Q: What surface does this nanobody cover on its target, a DUF6950 family protein from Pasteurellaceae?

The target is: MRYLDWEKRLVDVIERHQNQPFLLGTLDCCQFARNCLVALSIENIPEIPNYNSLRDALSVLRELGGISGVAQYLTGKQSVSVLKAKRGDLLMIKSDDPVFNYQALAICVGNVALATGKNGPVPVNRDKWLKCWEI

The starting nanobody is: EVQLVESGGGTVQPGGSLRLSCEVSGTDIDKHLVGWDRQAPGKQRELVATITFSGITDYADSVKGRFAISRDKDKNTVYLEMNNLKPEDTAVYYCDVERGGLGDPEADISWGQGTQVTVSS

In silico complex, binder last:
């Protein structure tokens, strides 16, 4: 269930992440996704365990069941087809890094999704969307 | 079987530079988190640097700004450029490959035999 003003809250979170440097524990793809969910949902969104290195981050992600596992952990839901995705939904998207199993999290903002990039959120086209969690 | 062969170690004066190389066989380094650890006499092994295919790097605080990790896909080789070396950098340096992506419940780290780096006047 979302706040009544969830659209404004989501825009505010996205704007706060503009031009932010990439950080492993604060502004990576999973933490960015969580920050968006916290802004738009009245539900209690669990904390992602802290990590201070790439090696620690992989260990945490494996314990949670990979990128899909993180999404289920954060939402408490099963995935649905990306064809059902709407603004504010959580997405798993295709990425180019085998270390993260070619996967990352993103937030749907309409015709595109936003994921973490080097200097803030970057758009991700629909042909890269893999799974959706309705929020 | 994954094999890692380190080279480039040696003795240098403080302020000097070295470039370590690690040739990897048996797996593609672009599929894994690759990096360097070190162990000084009487100390615990510590992470020095790691790199992913997309170029995400991570460095220990003690080496930030002085060390640079890189890779060469064509040679399946990982490098560590070490500049402004200090006596406290003296250690055996190990190349590592962490196999098992996010979908694998068991990570398995392969290590090389190590290469000695000694920084002394």
């Amino acid at each position: 269930m979302r706040y009544l003003d969830w659209e404004k809250r989501l825009v505010d979170v996205i704007e706060r992440h503009q031009n932010q440097p990439f950080l492993l524990g604060t502004l990576d793809c999973c933490q960015f996704a969580r920050n968006c969910l916290v802004a738009l949902s009245i539900e209690n969104i669990p904390e992602i365990p802290n990590y201070n290195s790439l090696r620690d981050a992989l260990s945490v992600l494996r314990e949670l069941g990979g990128i899909s596992g993180v999404a289920q952990y954060l939402t408490g839901k099963q995935s649905v087809s990306v064809l059902k995705a709407k603004r504010g939904d959580l997405l798993m998207i295709k990425s180019d890094d085998p270390v993260f199993n070619y996967q990352a999290l993103a937030i749907c903002v309409g015709n595109v999704a936003l994921a973490t990039g080097k200097n803030g959120p970057v758009p991700v086209n629909r042909d890269k969307w893999l799974k959706c969690w309705e929020i | 079987e994954v094999q890692l062969v380190e080279s480039g170690g040696g003795t240098v004066q403080p302020g000097g530079s070295l470039r370590l190389s690690c040739e990897v066989s048996g797996t593609d380094i672009d599929k894994h988190l690759v990096g360097w650890d070190r162990q000084a006499p009487g100390k615990q092994r510590e992470l020095v640097a790691t790199i992913t295919f997309s170029g995400i790097t991570d460095y220990a605080d003690s080496v930030k700004g002085r060390f640079a990790i890189s890779r060469d896909k064509d040679k399946n080789t990982v490098y560590l450029e070490m500049n402004n070396l200090k006596p406290e950098d003296t250690a055996v340096y190990y190349c590592d490959v962490e196999r098992g992506g996010l979908g694998d419940p068991e990570a398995d780290i392969s290590w090389g035999q190590g290469t000695q780096v000694t920084v002394s006047s």

A: It covers a helical stretch bearing the target's L54, R55, L58 and R62, and a neighbouring loop that includes D97, P98, V99 and F100. Greasy side chains lie beside charged ones. Numbering runs sequentially along each chain, without an antibody scheme. All structures and outcomes here are computed predictions, plausible but unverified by measurement.

Q: Is the T52M/G100E mutant a stronger or weaker binder than the start?

A: Weaker, by prediction. The binder's T52, in CDR2, hydrogen-bonds to target D97, and the backbone of G100, in CDR3, bonds to target R62. Methionine lacks the hydroxyl and glutamate restricts the backbone, so either could hurt, but the mutant has no reliable placement to confirm this.

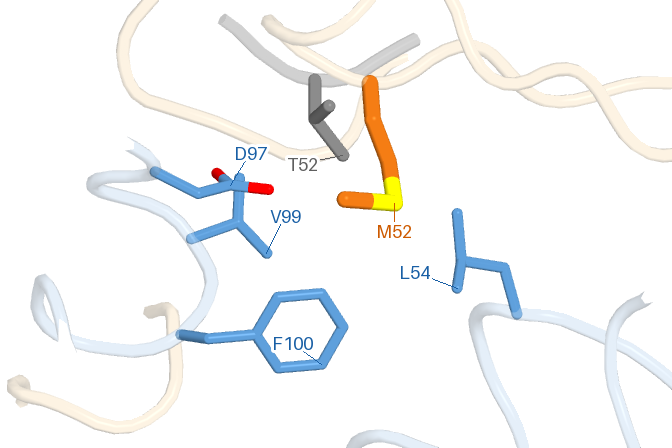
T52M near target L54, D97, V99 and F100, with the old side chain gray, the new one orange and target residues blue. Throughout, dashed lines are the polar contacts of just the one model drawn; the text counts only contacts that most of the models share.

Q: With S54Y/L102G, would the binder hold the target more firmly?

A: No, less firmly in the model. S54 in CDR2 hydrogen-bonds to target D97, while L102 in CDR3 nestles against target L58, L61, I67 and F100. The new contacts are uncertain, but glycine probably leaves that hydrophobic pocket empty, and tyrosine may be too long for serine's bond.

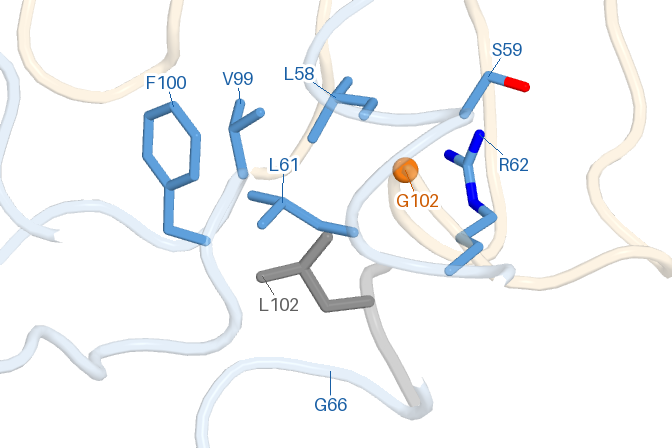
L102G laid onto the earlier design's pose, near target L58, L61 and F100.

Q: Does H32S/T52M retain, exceed or fall short of the starting binding?

A: It is predicted to fall short, with no dependable placement. H32 in CDR1 only grazes target V99, so losing T52's bond to target D97 seems the likelier cause, though neither swap is tested alone.

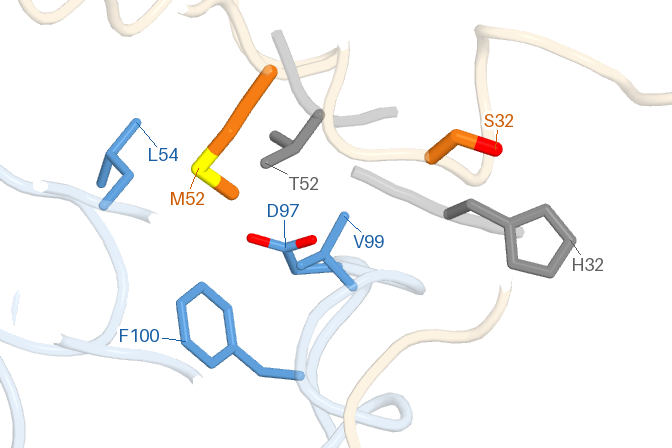
T52M and H32S with target L54, D97, V99 and F100.

Q: Is L102I/G103N stronger or weaker?

A: Far stronger, as computed, and it becomes the working design. I102 keeps leucine's contacts with target L61, I67 and F100, giving up L58 for G66 and N101. The binder's G103 just brushes target N101, whereas N103 also lightly meets target G65, G66, I67 and Q103. Isoleucine, branched nearer the backbone, may fit the pocket better, but the swaps share the credit.

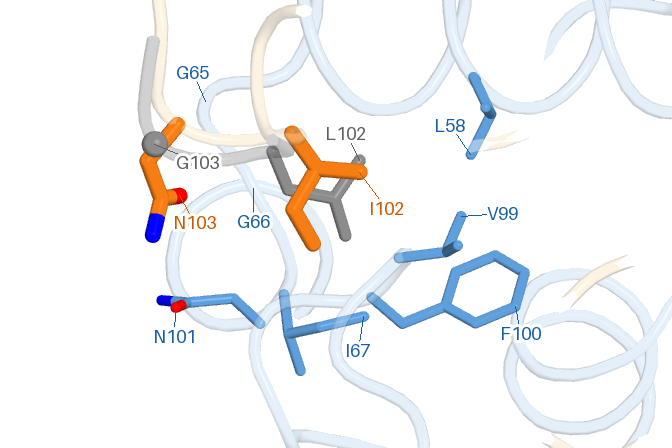
L102I and G103N among target G66, I67, F100 and N101.

Q: Would L33Y/F53I/I102Q give the working design a firmer hold?

A: No, a much looser one is expected. L33 in CDR1 rests on target L54, R55 and L58, F53 in CDR2 on target P98, and I102 in its pocket. Tyrosine may crowd the helix and glutamine puts a polar amide among greasy groups, though no trustworthy structure shows either.

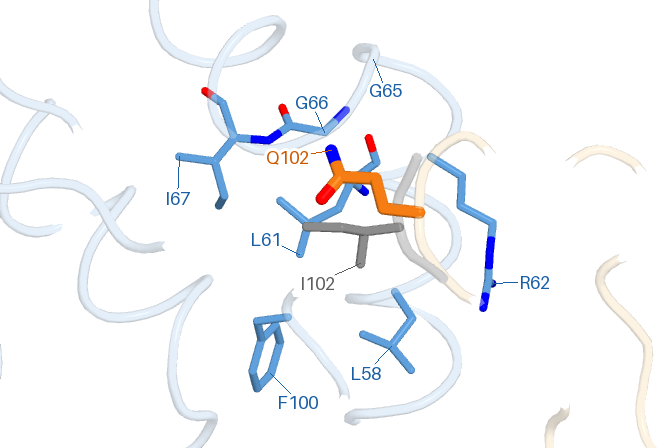
I102Q laid onto the earlier design's pose, near target L61, I67 and F100.

Q: Does I102W/E106D match, exceed or fall short of the working design?

A: It falls far short in the prediction, and its placement is unclear. E106 in CDR3 hardly reaches target R62, so suspicion falls on tryptophan, which is hydrophobic but perhaps too large for isoleucine's space.

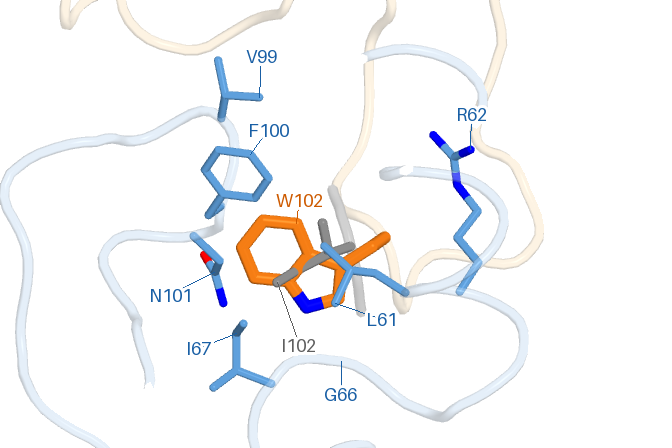
I102W with target L61, I67, F100 and N101.

Q: Is D28I/D30N/A107S stronger or weaker?

A: Stronger, by prediction, and all three swaps carry forward. In CDR3, A107 only skims target R62, while S107 lies against it and forms a hydrogen bond. The binder's N103 also gains bonds to target N101 and the G65 backbone. In CDR1, position 28 has no steady contact either way, and N30 adds a faint touch on target V99 to that on P98. Some of the new bonds may help, as may shedding negative charge near an acidic target loop.

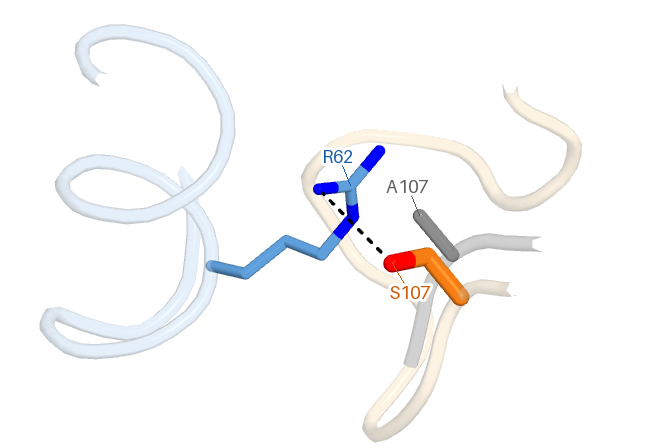
A107S beside target R62.

Q: Would K31V/T52R hold on more firmly?

A: No, far less firmly in the model, which finds no convincing arrangement. K31 in CDR1 leans on target P98, and the binder's T52 bonds to target D97 while touching V99 and F100. Arginine could in principle pair with that aspartate, but probably cannot fit where threonine sits.

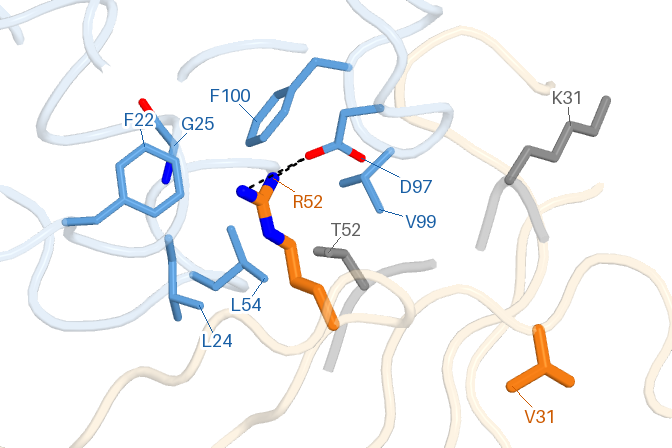
T52R and K31V with target L54, D97, V99 and F100.

Q: Does D58Y/R99D/G100Q retain, exceed or fall short of the current binding?

A: It is computed to fall far short. D58 in CDR2 hydrogen-bonds to the backbone of target L54. G100's backbone bonds to target R62, which the binder's R99 scarcely meets. Both bonds may be disrupted, but without a reliable pose the cause stays open.

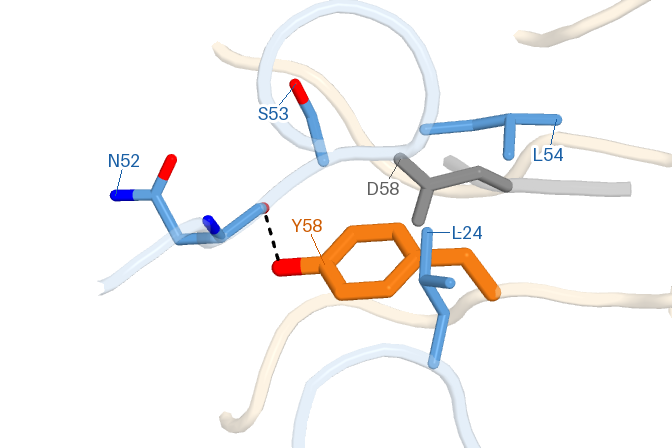
D58Y near target L24, N52, S53 and L54.

Q: Is D58Y/I102E stronger or weaker?

A: Much weaker, by prediction, with uncertain geometry. Tyrosine removes the carboxylate suited to the backbone of target L54, and glutamate would bury a charge beside target L61, I67 and F100. Either could be costly.

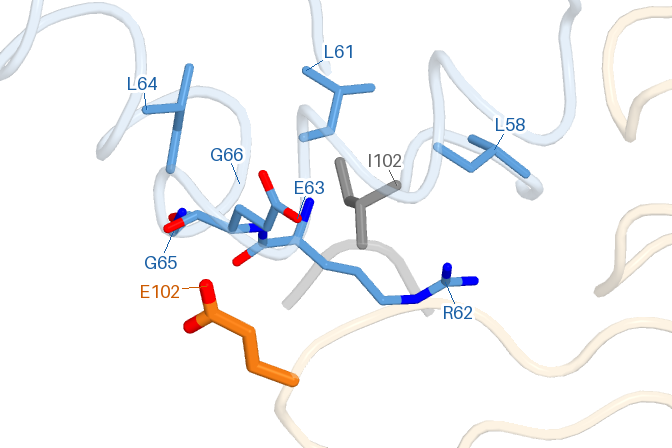
I102E laid onto the earlier design's pose, near target L58, L61, R62 and G66.

Q: Would L33D/S107Q tighten the hold?

A: No, the predicted hold is far looser, and no clear complex emerges. Aspartate might seem to suit target R55, but it removes L33's greasy contact with target L54 and L58. Glutamine may also overshoot serine's bond to target R62.

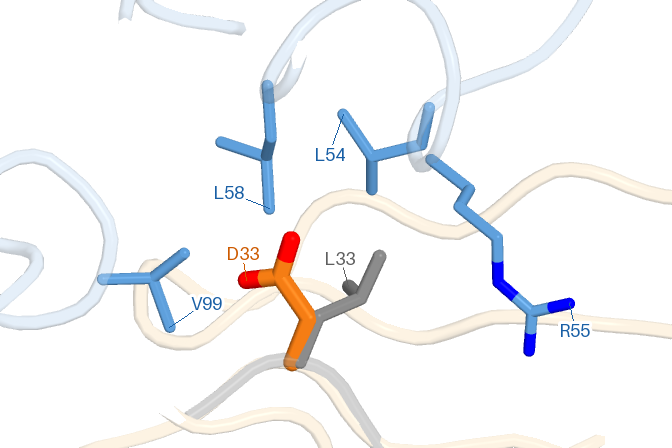
L33D laid onto the earlier design's pose, near target L54, R55 and L58.

Q: Does T52S/I102L retain, exceed or fall short of the working design's binding?

A: It is predicted to fall far short, although both swaps are conservative. Serine keeps a hydroxyl for target D97 but lacks threonine's methyl group, which may supply the packing against target V99 and F100. Leucine restores the starting residue at binder position 102 and perhaps fits the pocket less well. The mutant's contacts are unresolved, but exact shape seems to matter at one or both sites.

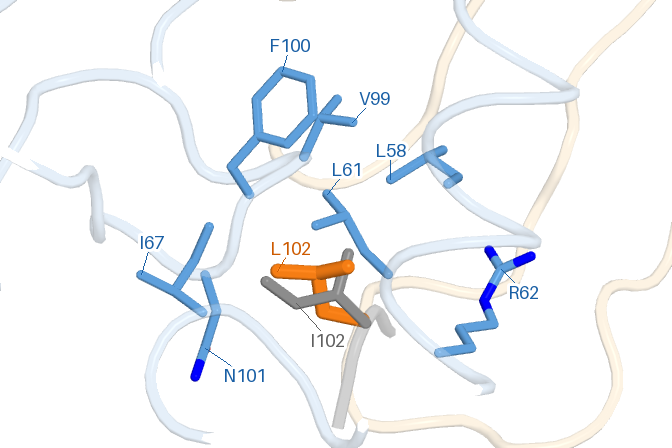
I102L among target L58, L61, I67 and F100.

Q: Is T57Y/D96Q/S107A stronger or weaker?

A: Neither: it is modelled as about on par, and is not carried forward. The binder's D96, in CDR3, trades a salt bridge with target R55 for glutamine's hydrogen bond. A107 loses the bond to target R62, and the binder's N103 loses both of its bonds. In CDR2, position 57 shifts its light touch from target L23 to L54, against which the binder's I56 now settles. That packing may offset the polar losses, or those bonds may count for little.

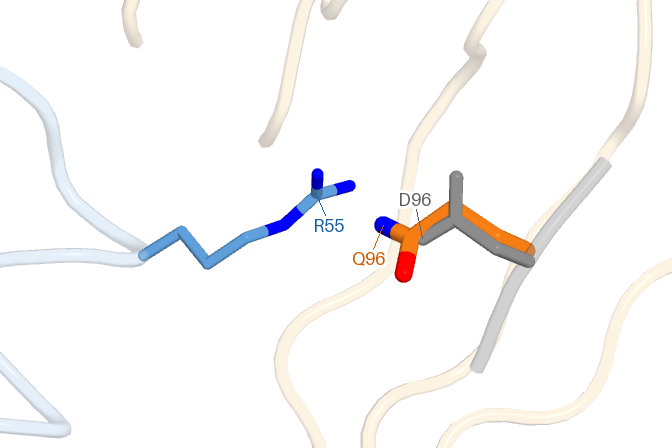
D96Q beside target R55.

Q: With L33D/S54N/G101W, would the binder hold on more firmly?

A: No, far less firmly by prediction, and where it would sit is uncertain. Aspartate again replaces a leucine that rests on the target's helix. Asparagine may upset serine's bonds to target D97, and tryptophan could distort CDR3 where the G101 backbone bonds to target R62. Any of the three could be responsible.

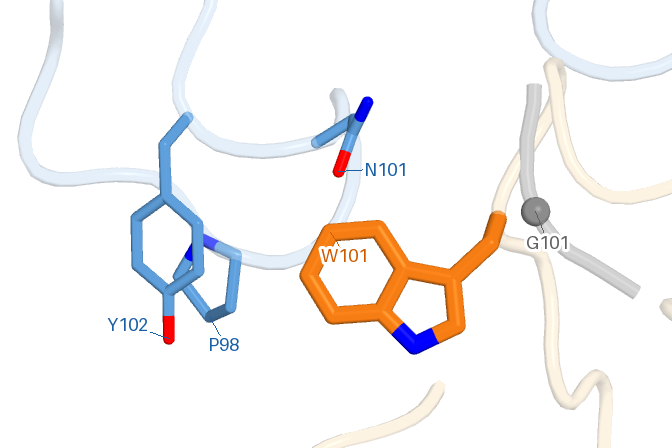
G101W near target P98, N101 and Y102.

Q: Does N30R/L33F match, exceed or fall short of the working design?

A: It falls far short as computed, with no credible placement. The binder's N30 only brushes target P98 and V99, whereas its L33 lies against target L54, R55 and L58. Phenylalanine is hydrophobic too, but its rigid ring may crowd that spot, as suspected for tyrosine. The long, charged arginine could also contribute.

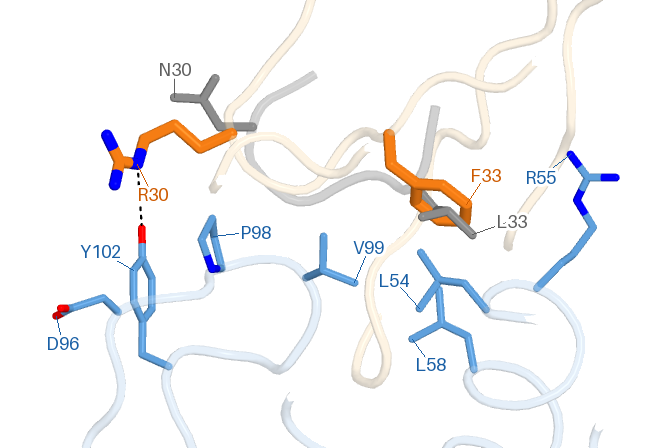
L33F and N30R with target L54, R55, L58, P98 and V99.

Q: Is L33D/N103S stronger or weaker?

A: Far weaker in the model, which leaves the new contacts in doubt. Serine may be too short to keep asparagine's bonds to target N101 and the G65 backbone. However, the other mutants carrying L33D also fare badly, so lost packing on the helix could be enough to explain this one.

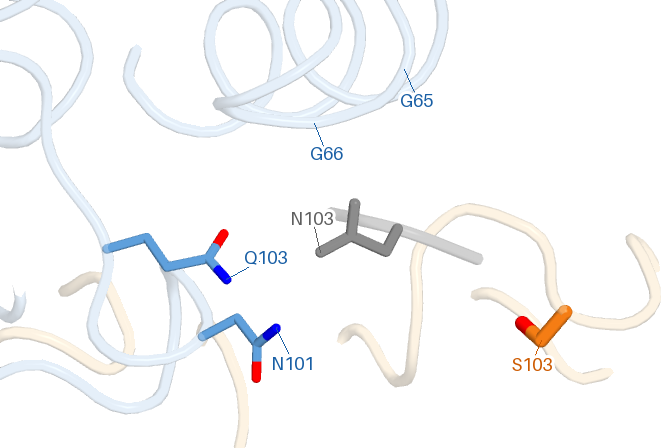
N103S laid onto the earlier design's pose, near target G65, G66, N101 and Q103.

Q: Would F53P/S107A hold the target more firmly?

A: Yes, more firmly by prediction, and it becomes the working design. The binder's F53 rests on target P98, while P53 meets both P98 and V99, and its I102 gains a backbone-to-backbone hydrogen bond with target V99. Proline may stiffen CDR2 in a shape that suits this loop, though it is not tested alone. The gain comes even as A107 gives up the bond to target R62 and N103 the one to target G65, so neither bond looks essential.

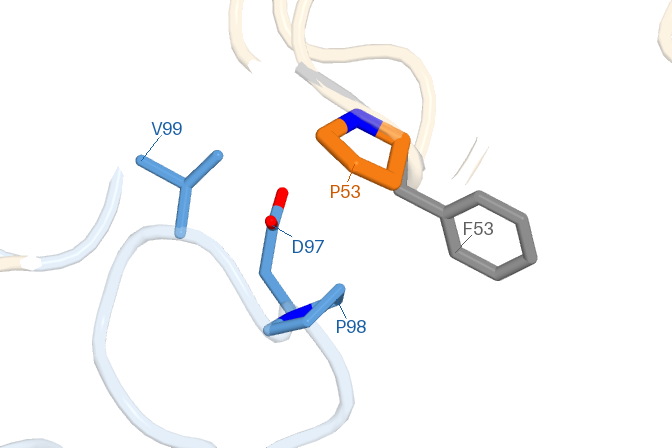
F53P beside target D97, P98 and V99.

Q: Does D96E/G100E retain, exceed or fall short of that binding?

A: It is expected to fall far short. The binder's E96 keeps the salt bridge with target R55, but its L33 no longer lies against that arginine. E100 loses glycine's backbone bond to target R62 and only grazes it, despite their opposite charges. The loop may need glycine's flexibility, and the longer acid at 96 may nudge R55 aside.

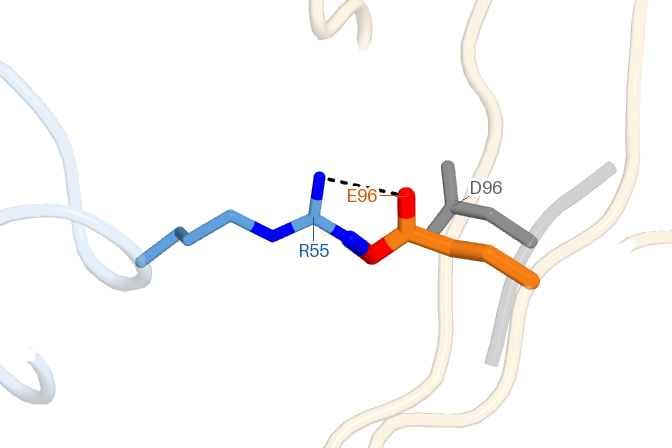
D96E beside target R55.

Q: Which design comes out best overall?

A: The one carrying D28I/D30N/F53P/L102I/G103N, with position 107 back at alanine. It is predicted to bind far better than the start, with moderate confidence in the modelled interface.

Its sequence is: EVQLVESGGGTVQPGGSLRLSCEVSGTIINKHLVGWDRQAPGKQRELVATITPSGITDYADSVKGRFAISRDKDKNTVYLEMNNLKPEDTAVYYCDVERGGINDPEADISWGQGTQVTVSS

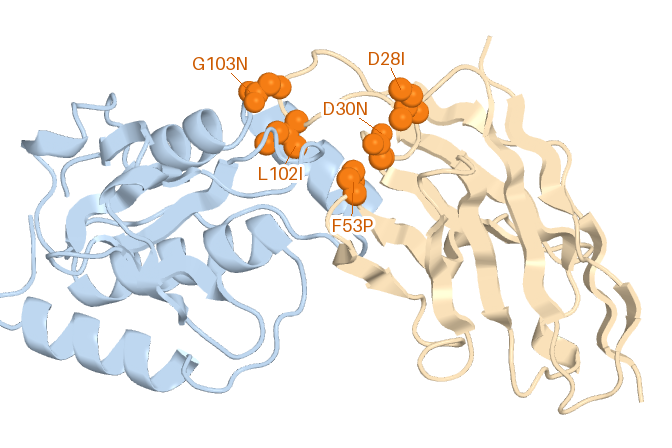
The whole final complex, with the target pale blue, the binder pale orange and the side chains that differ from the start as orange spheres.

Q: What does this target want from a binder?

A: The predictions favor medium-sized aliphatic side chains at two binder positions: leucine at 33, against target L54, R55 and L58, and isoleucine at 102, among target L61, I67 and F100. Beside the latter, asparagine at 103 bonds to target N101. In CDR2 they favor the small hydroxyl residues T52 and S54 for target D97, proline at 53 for target P98 and V99, and D58 for the backbone of target L54.

The target's arginines are met by acids and bare backbone. The binder's D37 and D96 pair with target R55, though one mutant tolerates glutamine at 96, while its E98 and the glycines at 100 and 101 engage target R62.

The predictions disfavor aromatic, polar or charged replacements at 33 and 102, an emptied pocket at 102, larger residues at 52, 54 and 58, and side chains added at 100 or 101. Because every mutant combines swaps, each of these preferences remains an inference.